Target: GIY-YIG domain-containing protein from the Terrabacteria group.

Target sequence: MTNITWAGVVTVTDDRYAMLACLAGQWLVEPQPEPIPIGEESGYEDKAIYIAVNRNGNACYCGKTAPTRVLNRGAAATRLSQHVNESESKRDEWVEYWVIPLHDATPGHVVSALEKTVAARLGIPLVHRTRMPRQRT

Starting minibinder: MKKLSKKERLKIYKKKRAEIFHRASLAVQKKADEEGLNDEEFEREAVKAFKEARKEVKEEWKKLQ

Structure prediction before any mutation:
Amino acid sequence: MTNITWAGVVTVTDDRYAMLACLAGQWLVEPQPEPIPIGEESGYEDKAIYIAVNRNGNACYCGKTAPTRVLNRGAAATRLSQHVNESESKRDEWVEYWVIPLHDATPGHVVSALEKTVAARLGIPLVHRTRMPRQRT
Amino acid sequence: MKKLSKKERLKIYKKKRAEIFHRASLAVQKKADEEGLNDEEFEREAVKAFKEARKEVKEEWKKLQ
């Protein structure tokens, strides 16, 4: 049984993606500024934040990758395949995904914090939310 | 002009593209830290930086044609 957090009310535009990607700061690598159809490869990233969208481009889910055992294959595409294979509703509703690829050296706690921040900016509730690190100057 | 293969041009392009976006993202973060940008200001700067980065990436690709 999976937790499906589905709202589909915030649209991911090119401008919205740019803002979300910049939250990655120094950890951002080659961004893919267009959404990818589910079922297609995302590149070769090992660490990323991904955003599943429905037919209207509205954000339905935000997640993070885990390391893949398959070299030269994108971890985001792997996670999206797992989601749609285990959930008929995700398979029916999700059509594309956006990827914010992260440098392989990105610490795990940074990836988790980015996931939560991105989900919050998209209005997607996370059942496993933890506190964000506060920016300081 | 010249005669790099399409594969070689694509490799150079991808490296320059990654450098351009990395620099853009870093610059937005640095400005946010130095000036104390709120969320709206951060978003505005991020959109601006990405638009400028995309233009720069297009010019790098043109140079490789």

All structures and binding outcomes here are predictions, with no affinity measurements behind them.

## Candidate 1

K3N+A18R+F21Y was predicted to bind more tightly than the starting design and became the parent sequence. The start could not be placed reliably on the target. Now, on binder helix 1, Arg18 lay against target Val29 and Glu30, and Tyr21 against Pro31. Binder loop residue Asn3 made no lasting contact. The longer arginine plausibly helped, but no edit was tested alone.

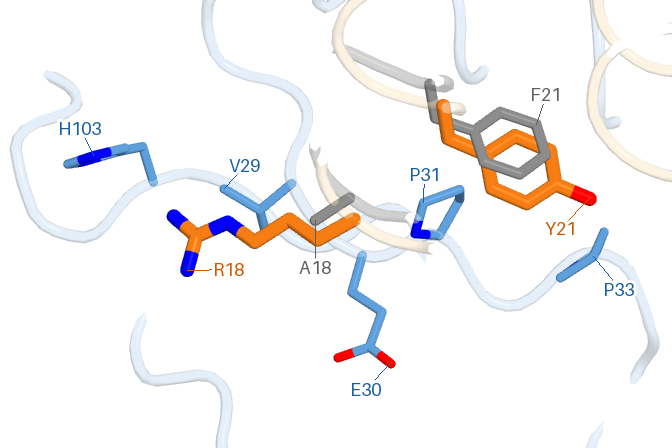
F21Y and A18R near target Val29, Glu30 and Pro31, with old side chains gray, new ones orange and target residues blue. Here and below, any dashes link polar atoms that lie close in one sampled model; the description keeps to bonds found in a majority of the models.

## Candidate 2

R17Q+Y21N+E43M was predicted to bind much more weakly than the parent sequence, and no reliable placement emerged. Binder Arg17 had only grazed target Glu30, while Tyr21 had covered Pro31 and Glu43, on helix 2, had touched Met19. Losing the aromatic ring against proline was one possible cause.

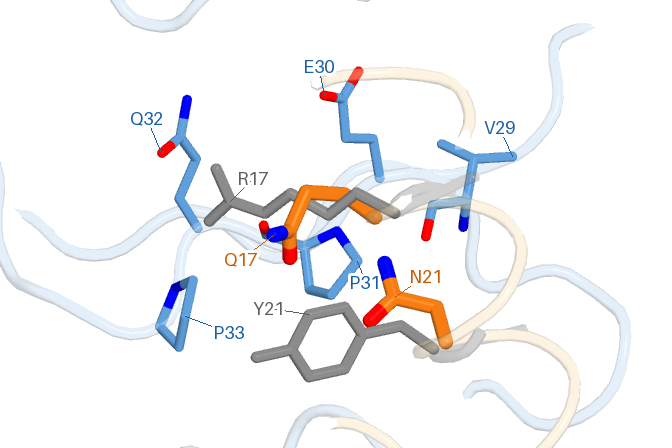
Y21N and R17Q overlaid on the parent's pose, near target Glu30 and Pro31.

## Candidate 3

With K14V+N38S+V47R, predicted binding was weaker and the binder's position became uncertain. Its Lys14 had brushed target Glu30, and loop residue Asn38 had no regular partner. Binder Val47 had rested against target Asp15, where arginine might have offered a favorable charge but also added bulk.

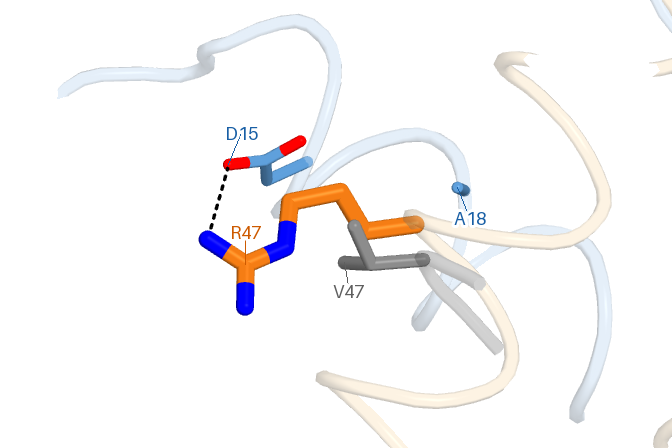
V47R beside target Asp15 and Ala18.

## Candidate 4

R17S+D33E+F50I was predicted to bind more tightly and replaced the parent sequence. Binder Ser17 hydrogen-bonded to target Glu30, which arginine had only skimmed. Ile50 kept phenylalanine's contacts with target Ala18 and Cys22 but gave up Ala21 and Pro31. Binder Glu33, like the aspartate before it, had no stable partner.

Elsewhere on the binder, Tyr13 gained a hydrogen bond to Glu30, Tyr21 came against that residue as Arg18 left it, and His22 bonded to the backbone of target Gln26. The hydroxyl groups around the Glu30 carboxylate may have explained the gain, although the edits were not separated.

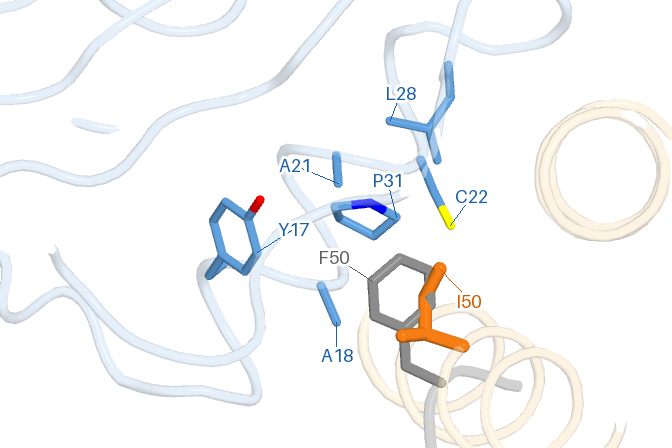
F50I among target Ala18, Ala21, Cys22 and Pro31.

## Candidate 5

R18K+F42S+E43R was predicted to bind far more weakly and could not be placed with confidence. Binder Arg18 had contacted target Val29 and His103, Phe42 had covered Met19, Cys22 and Leu23, and Glu43 had formed a salt bridge with Arg16. Stripping that hydrophobic cover and putting like charges together could both have hurt.

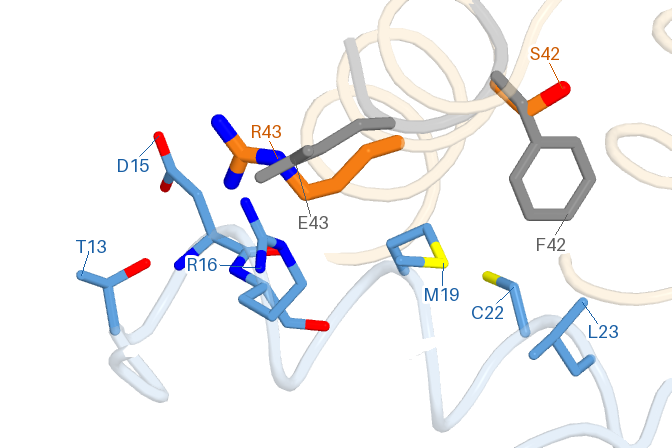
E43R and F42S overlaid on the parent's pose, near target Arg16, Met19, Cys22 and Leu23.

## Candidate 6

For V28Y, predicted binding was much weaker, with no dependable arrangement of the chains. Valine, on binder helix 1, had sat against target Cys22, apparently in a space too tight for a tyrosine ring.

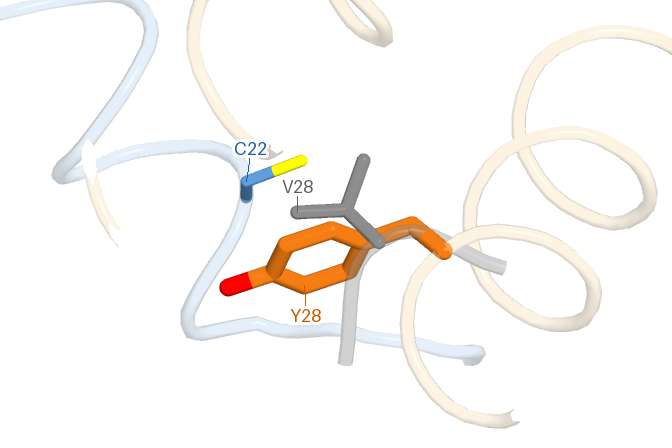
V28Y beside target Cys22.

## Candidate 7

Y13F+S17W+V47A was predicted to bind far more weakly, leaving the interface undefined. Binder Tyr13 and Ser17 had both hydrogen-bonded to target Glu30, and the edits removed both hydroxyls, a likely cost. Alanine also offered less surface where binder Val47 had met target Asp15.

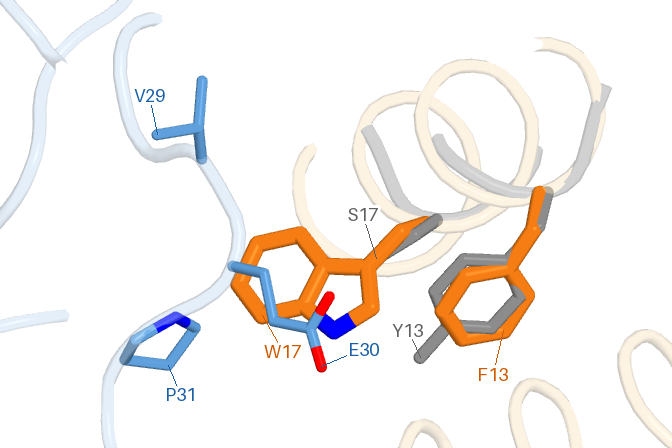
S17W and Y13F overlaid on the parent's pose, near target Glu30.

## Candidate 8

Y21T alone was predicted to bind much more weakly, and its placement was unreliable. Binder Tyr21 had lain across target Glu30 and Pro31. Threonine kept a hydroxyl but, like the earlier asparagine, lacked the ring, suggesting that reach and a flat surface mattered here.

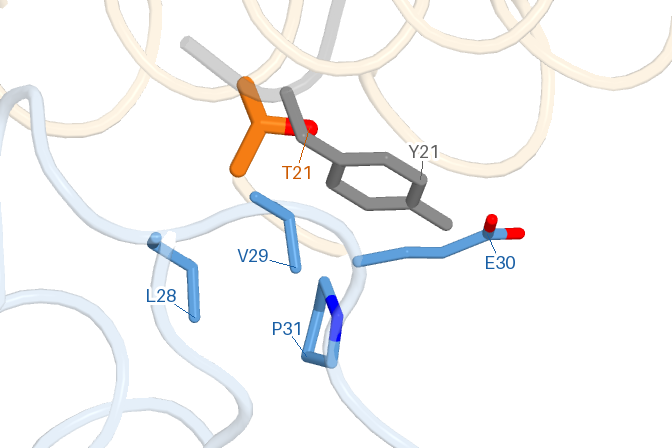
Y21T beside target Glu30 and Pro31.

## Candidate 9

E43G was predicted to bind about as tightly as the parent sequence, which was retained. Binder Glu43 had touched target Asp15 and Met19 and held Arg16 through a salt bridge and a backbone hydrogen bond. Glycine merely brushed Asp15 and Met19.

Binder Asp39 picked up target Met19, and binder Ala46 and Val47 reached target Ala18, perhaps compensating. On helix 1, His22 and Ser25 lost backbone hydrogen bonds to target Gln26 and Cys22, respectively, and Ser25 left Leu28. The salt bridge appeared dispensable.

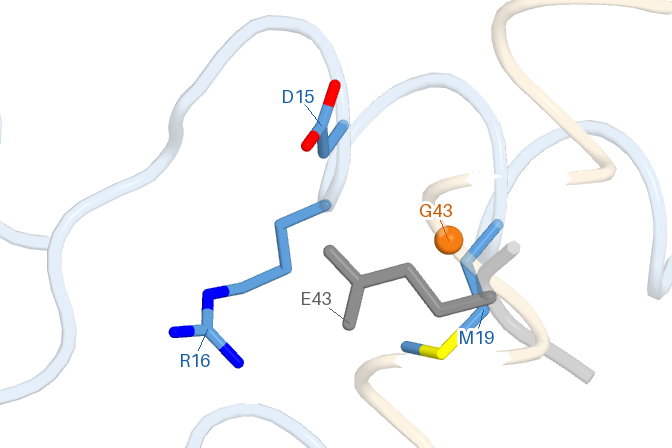
E43G near target Asp15, Arg16 and Met19.

## Candidate 10

R18K+Y21P+A46T was predicted to bind far more weakly, with no clear docking position. Binder Arg18 had met target Val29 and His103, Tyr21 had met Glu30 and Pro31, and Ala46 had met Met19 and Cys22. Proline removed the aromatic ring and may have distorted helix 1, while threonine possibly crowded helix 2 against the target.

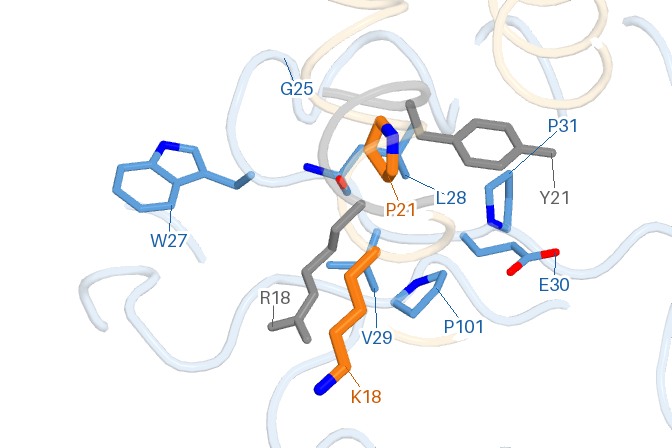
Y21P and R18K overlaid on the parent's pose, near target Val29, Glu30 and Pro31.

## Candidate 11

Predicted binding became much weaker with S25M, and the modelled complex was uncertain. Binder Ser25 had nestled against target Cys22, Gly25 and Leu28, hydrogen-bonding to the backbone of the first two. Methionine had no hydroxyl to offer and was probably too long for so close an approach.

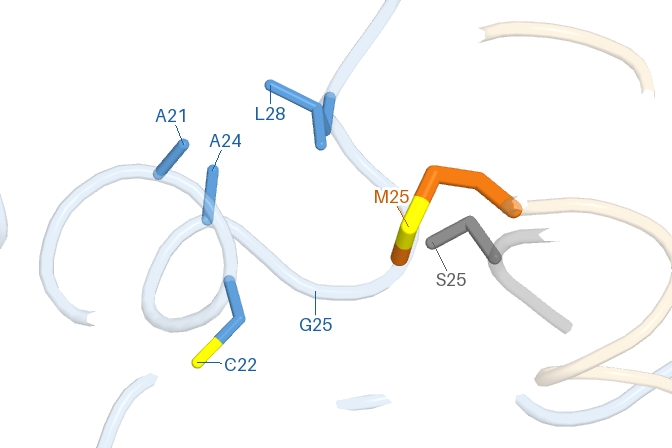
S25M among target Cys22, Gly25 and Leu28.

## Candidate 12

F42V was predicted to bind much more weakly and found no convincing position. Phe42, on binder helix 2, had spanned Met19, Cys22 and Leu23 on the target helix. Valine was still hydrophobic but presumably too short to cover them.

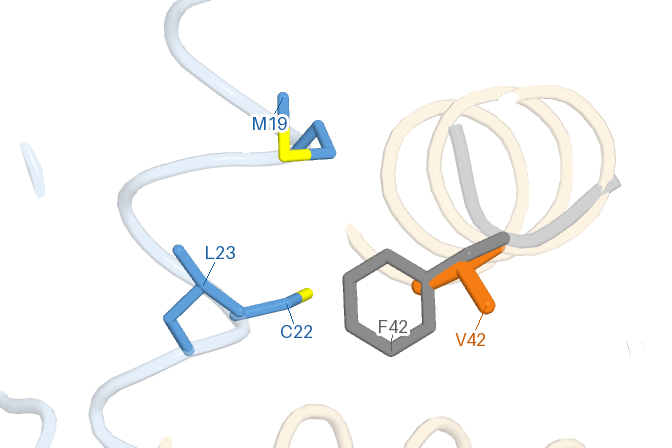
F42V overlaid on the parent's pose, near target Met19, Cys22 and Leu23.

## Candidate 13

For Y13F+Q29R+R54A, binding was predicted to be far weaker, and the interface was unresolved. Binder Tyr13 had hydrogen-bonded to target Glu30, Gln29 had bonded to the backbone of Cys22 and Leu23, and Arg54 had leaned on Pro33. Disturbing any of these could have contributed.

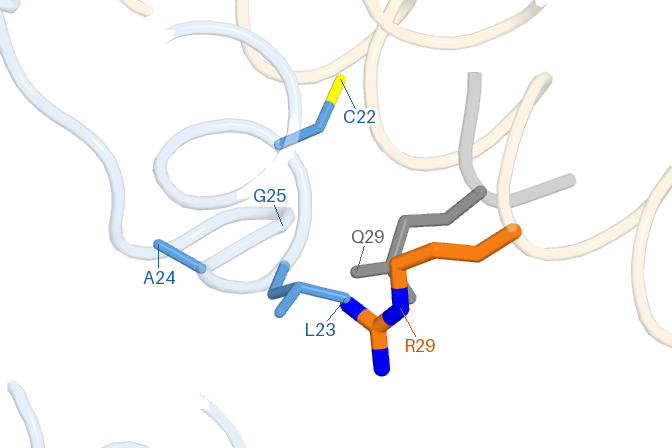
Q29R near target Cys22, Leu23, Ala24 and Gly25.

## Candidate 14

E43Y+A46V+V47I was predicted to bind much more weakly, with no trustworthy placement. All three edits enlarged helix 2 side chains, which had faced target Asp15, Arg16, Met19 and Cys22. Since glycine had been tolerated at binder position 43, crowding seemed a likelier cause than the lost salt bridge.

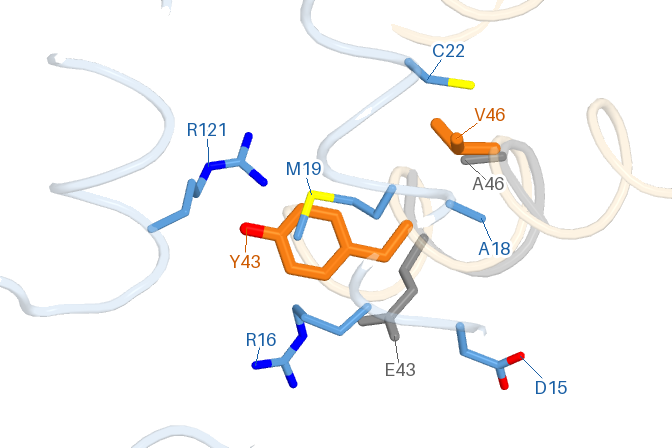
E43Y and A46V overlaid on the parent's pose, near target Arg16, Met19 and Cys22.

## Candidate 15

With F42A, predicted binding was far weaker and the binder's location was in doubt. Alanine could hardly replace the phenylalanine over target Met19, Cys22 and Leu23. As with valine, the result pointed to a need for a large hydrophobic side chain.

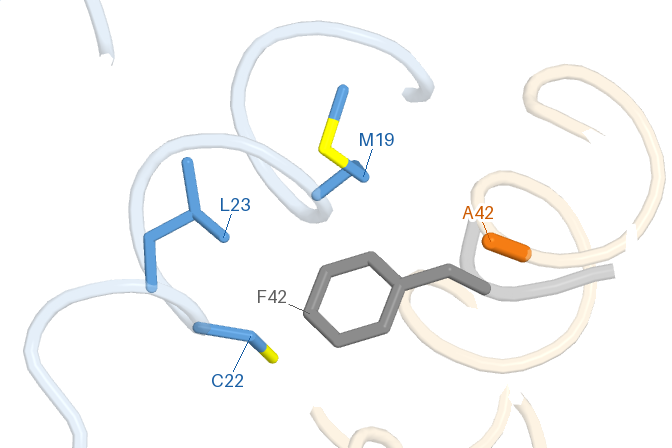
F42A beside target Met19, Cys22 and Leu23.

## Candidate 16

H22M was predicted to bind much more tightly and became the parent sequence. Histidine, on binder helix 1, had touched target Gln26 and hydrogen-bonded to its backbone. Methionine kept the contact without the bond. Its flexible, nonpolar chain may have fitted better, but the contacts did not explain so large a gain.

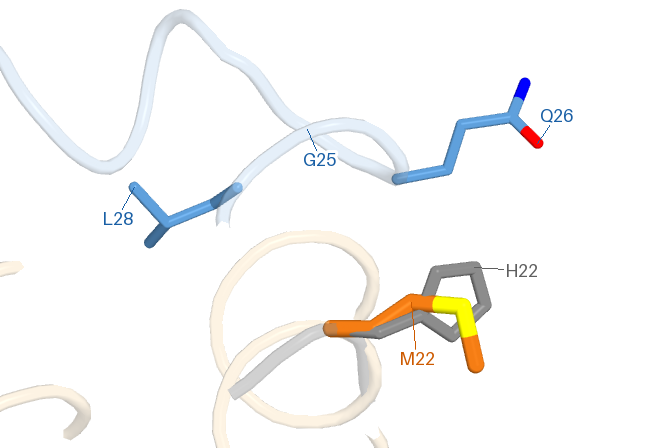
H22M near target Gly25, Gln26 and Leu28.

## Candidate 17

A46Y was predicted to bind far more weakly than the new parent sequence, and its docking was uncertain. Binder Ala46 had fitted against target Met19 and Cys22. The earlier threonine and valine variants had also fared poorly, though alongside other edits, consistent with little spare room here.

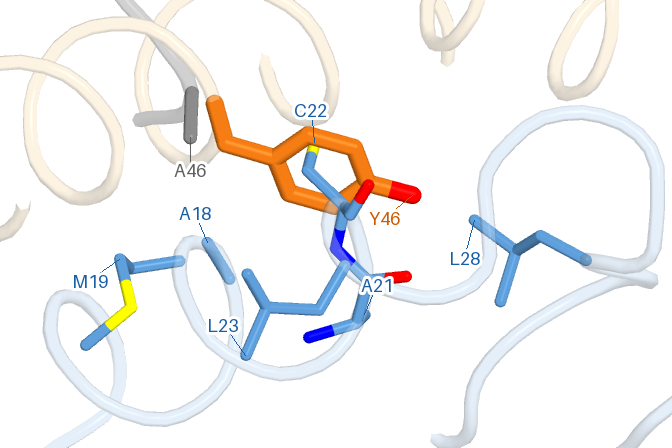
A46Y overlaid on the parent's pose, near target Met19 and Cys22.

## Final design and what the predictions favor

Candidate 16 was the best overall, carrying K3N+R17S+A18R+F21Y+H22M+D33E+F50I. It was predicted to bind much more tightly than the start, with a confidently modelled interface.

Final sequence: MKNLSKKERLKIYKKKSREIYMRASLAVQKKAEEEGLNDEEFEREAVKAIKEARKEVKEEWKKLQ

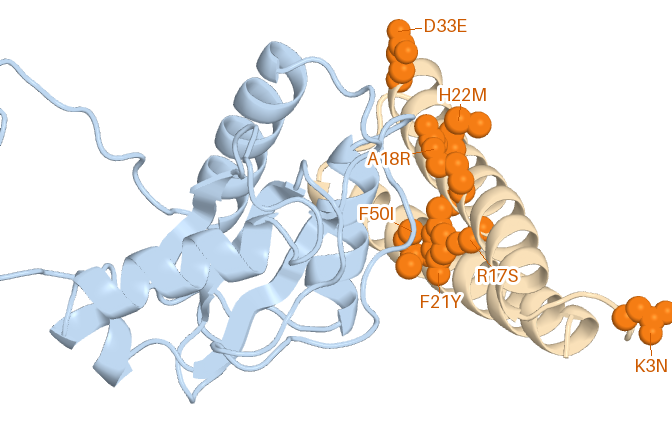
The final complex, with the target pale blue, the binder pale orange and side chains that differ from the start as orange spheres.

Against the target helix bearing Ala18, Met19, Cys22 and Leu23, the predictions favored a large hydrophobic side chain at binder position 42, as in Phe42, surrounded by compact Ala46 and Val28, with Ile50 alongside. Where that helix ended, binder Ser25 and Gln29 supplied hydrogen bonds to the target backbone.

Along the following target loop, the favored binder residues were methionine at 22 against Gln26, Arg18 against Val29 and nearby His103, and an aromatic ring at 21 over Glu30 and Pro31. Hydroxyls at 13 and 17 paired with Glu30, though neither was tested alone. Binder Asp39, Glu43 and Lys51 formed salt bridges with target Arg121, Arg16 and Asp15, respectively; only Glu43 was probed, and it appeared optional.

The changes to avoid, according to the predictions, were shrinking binder positions 21 or 42 and adding bulk at 25, 28 or 46.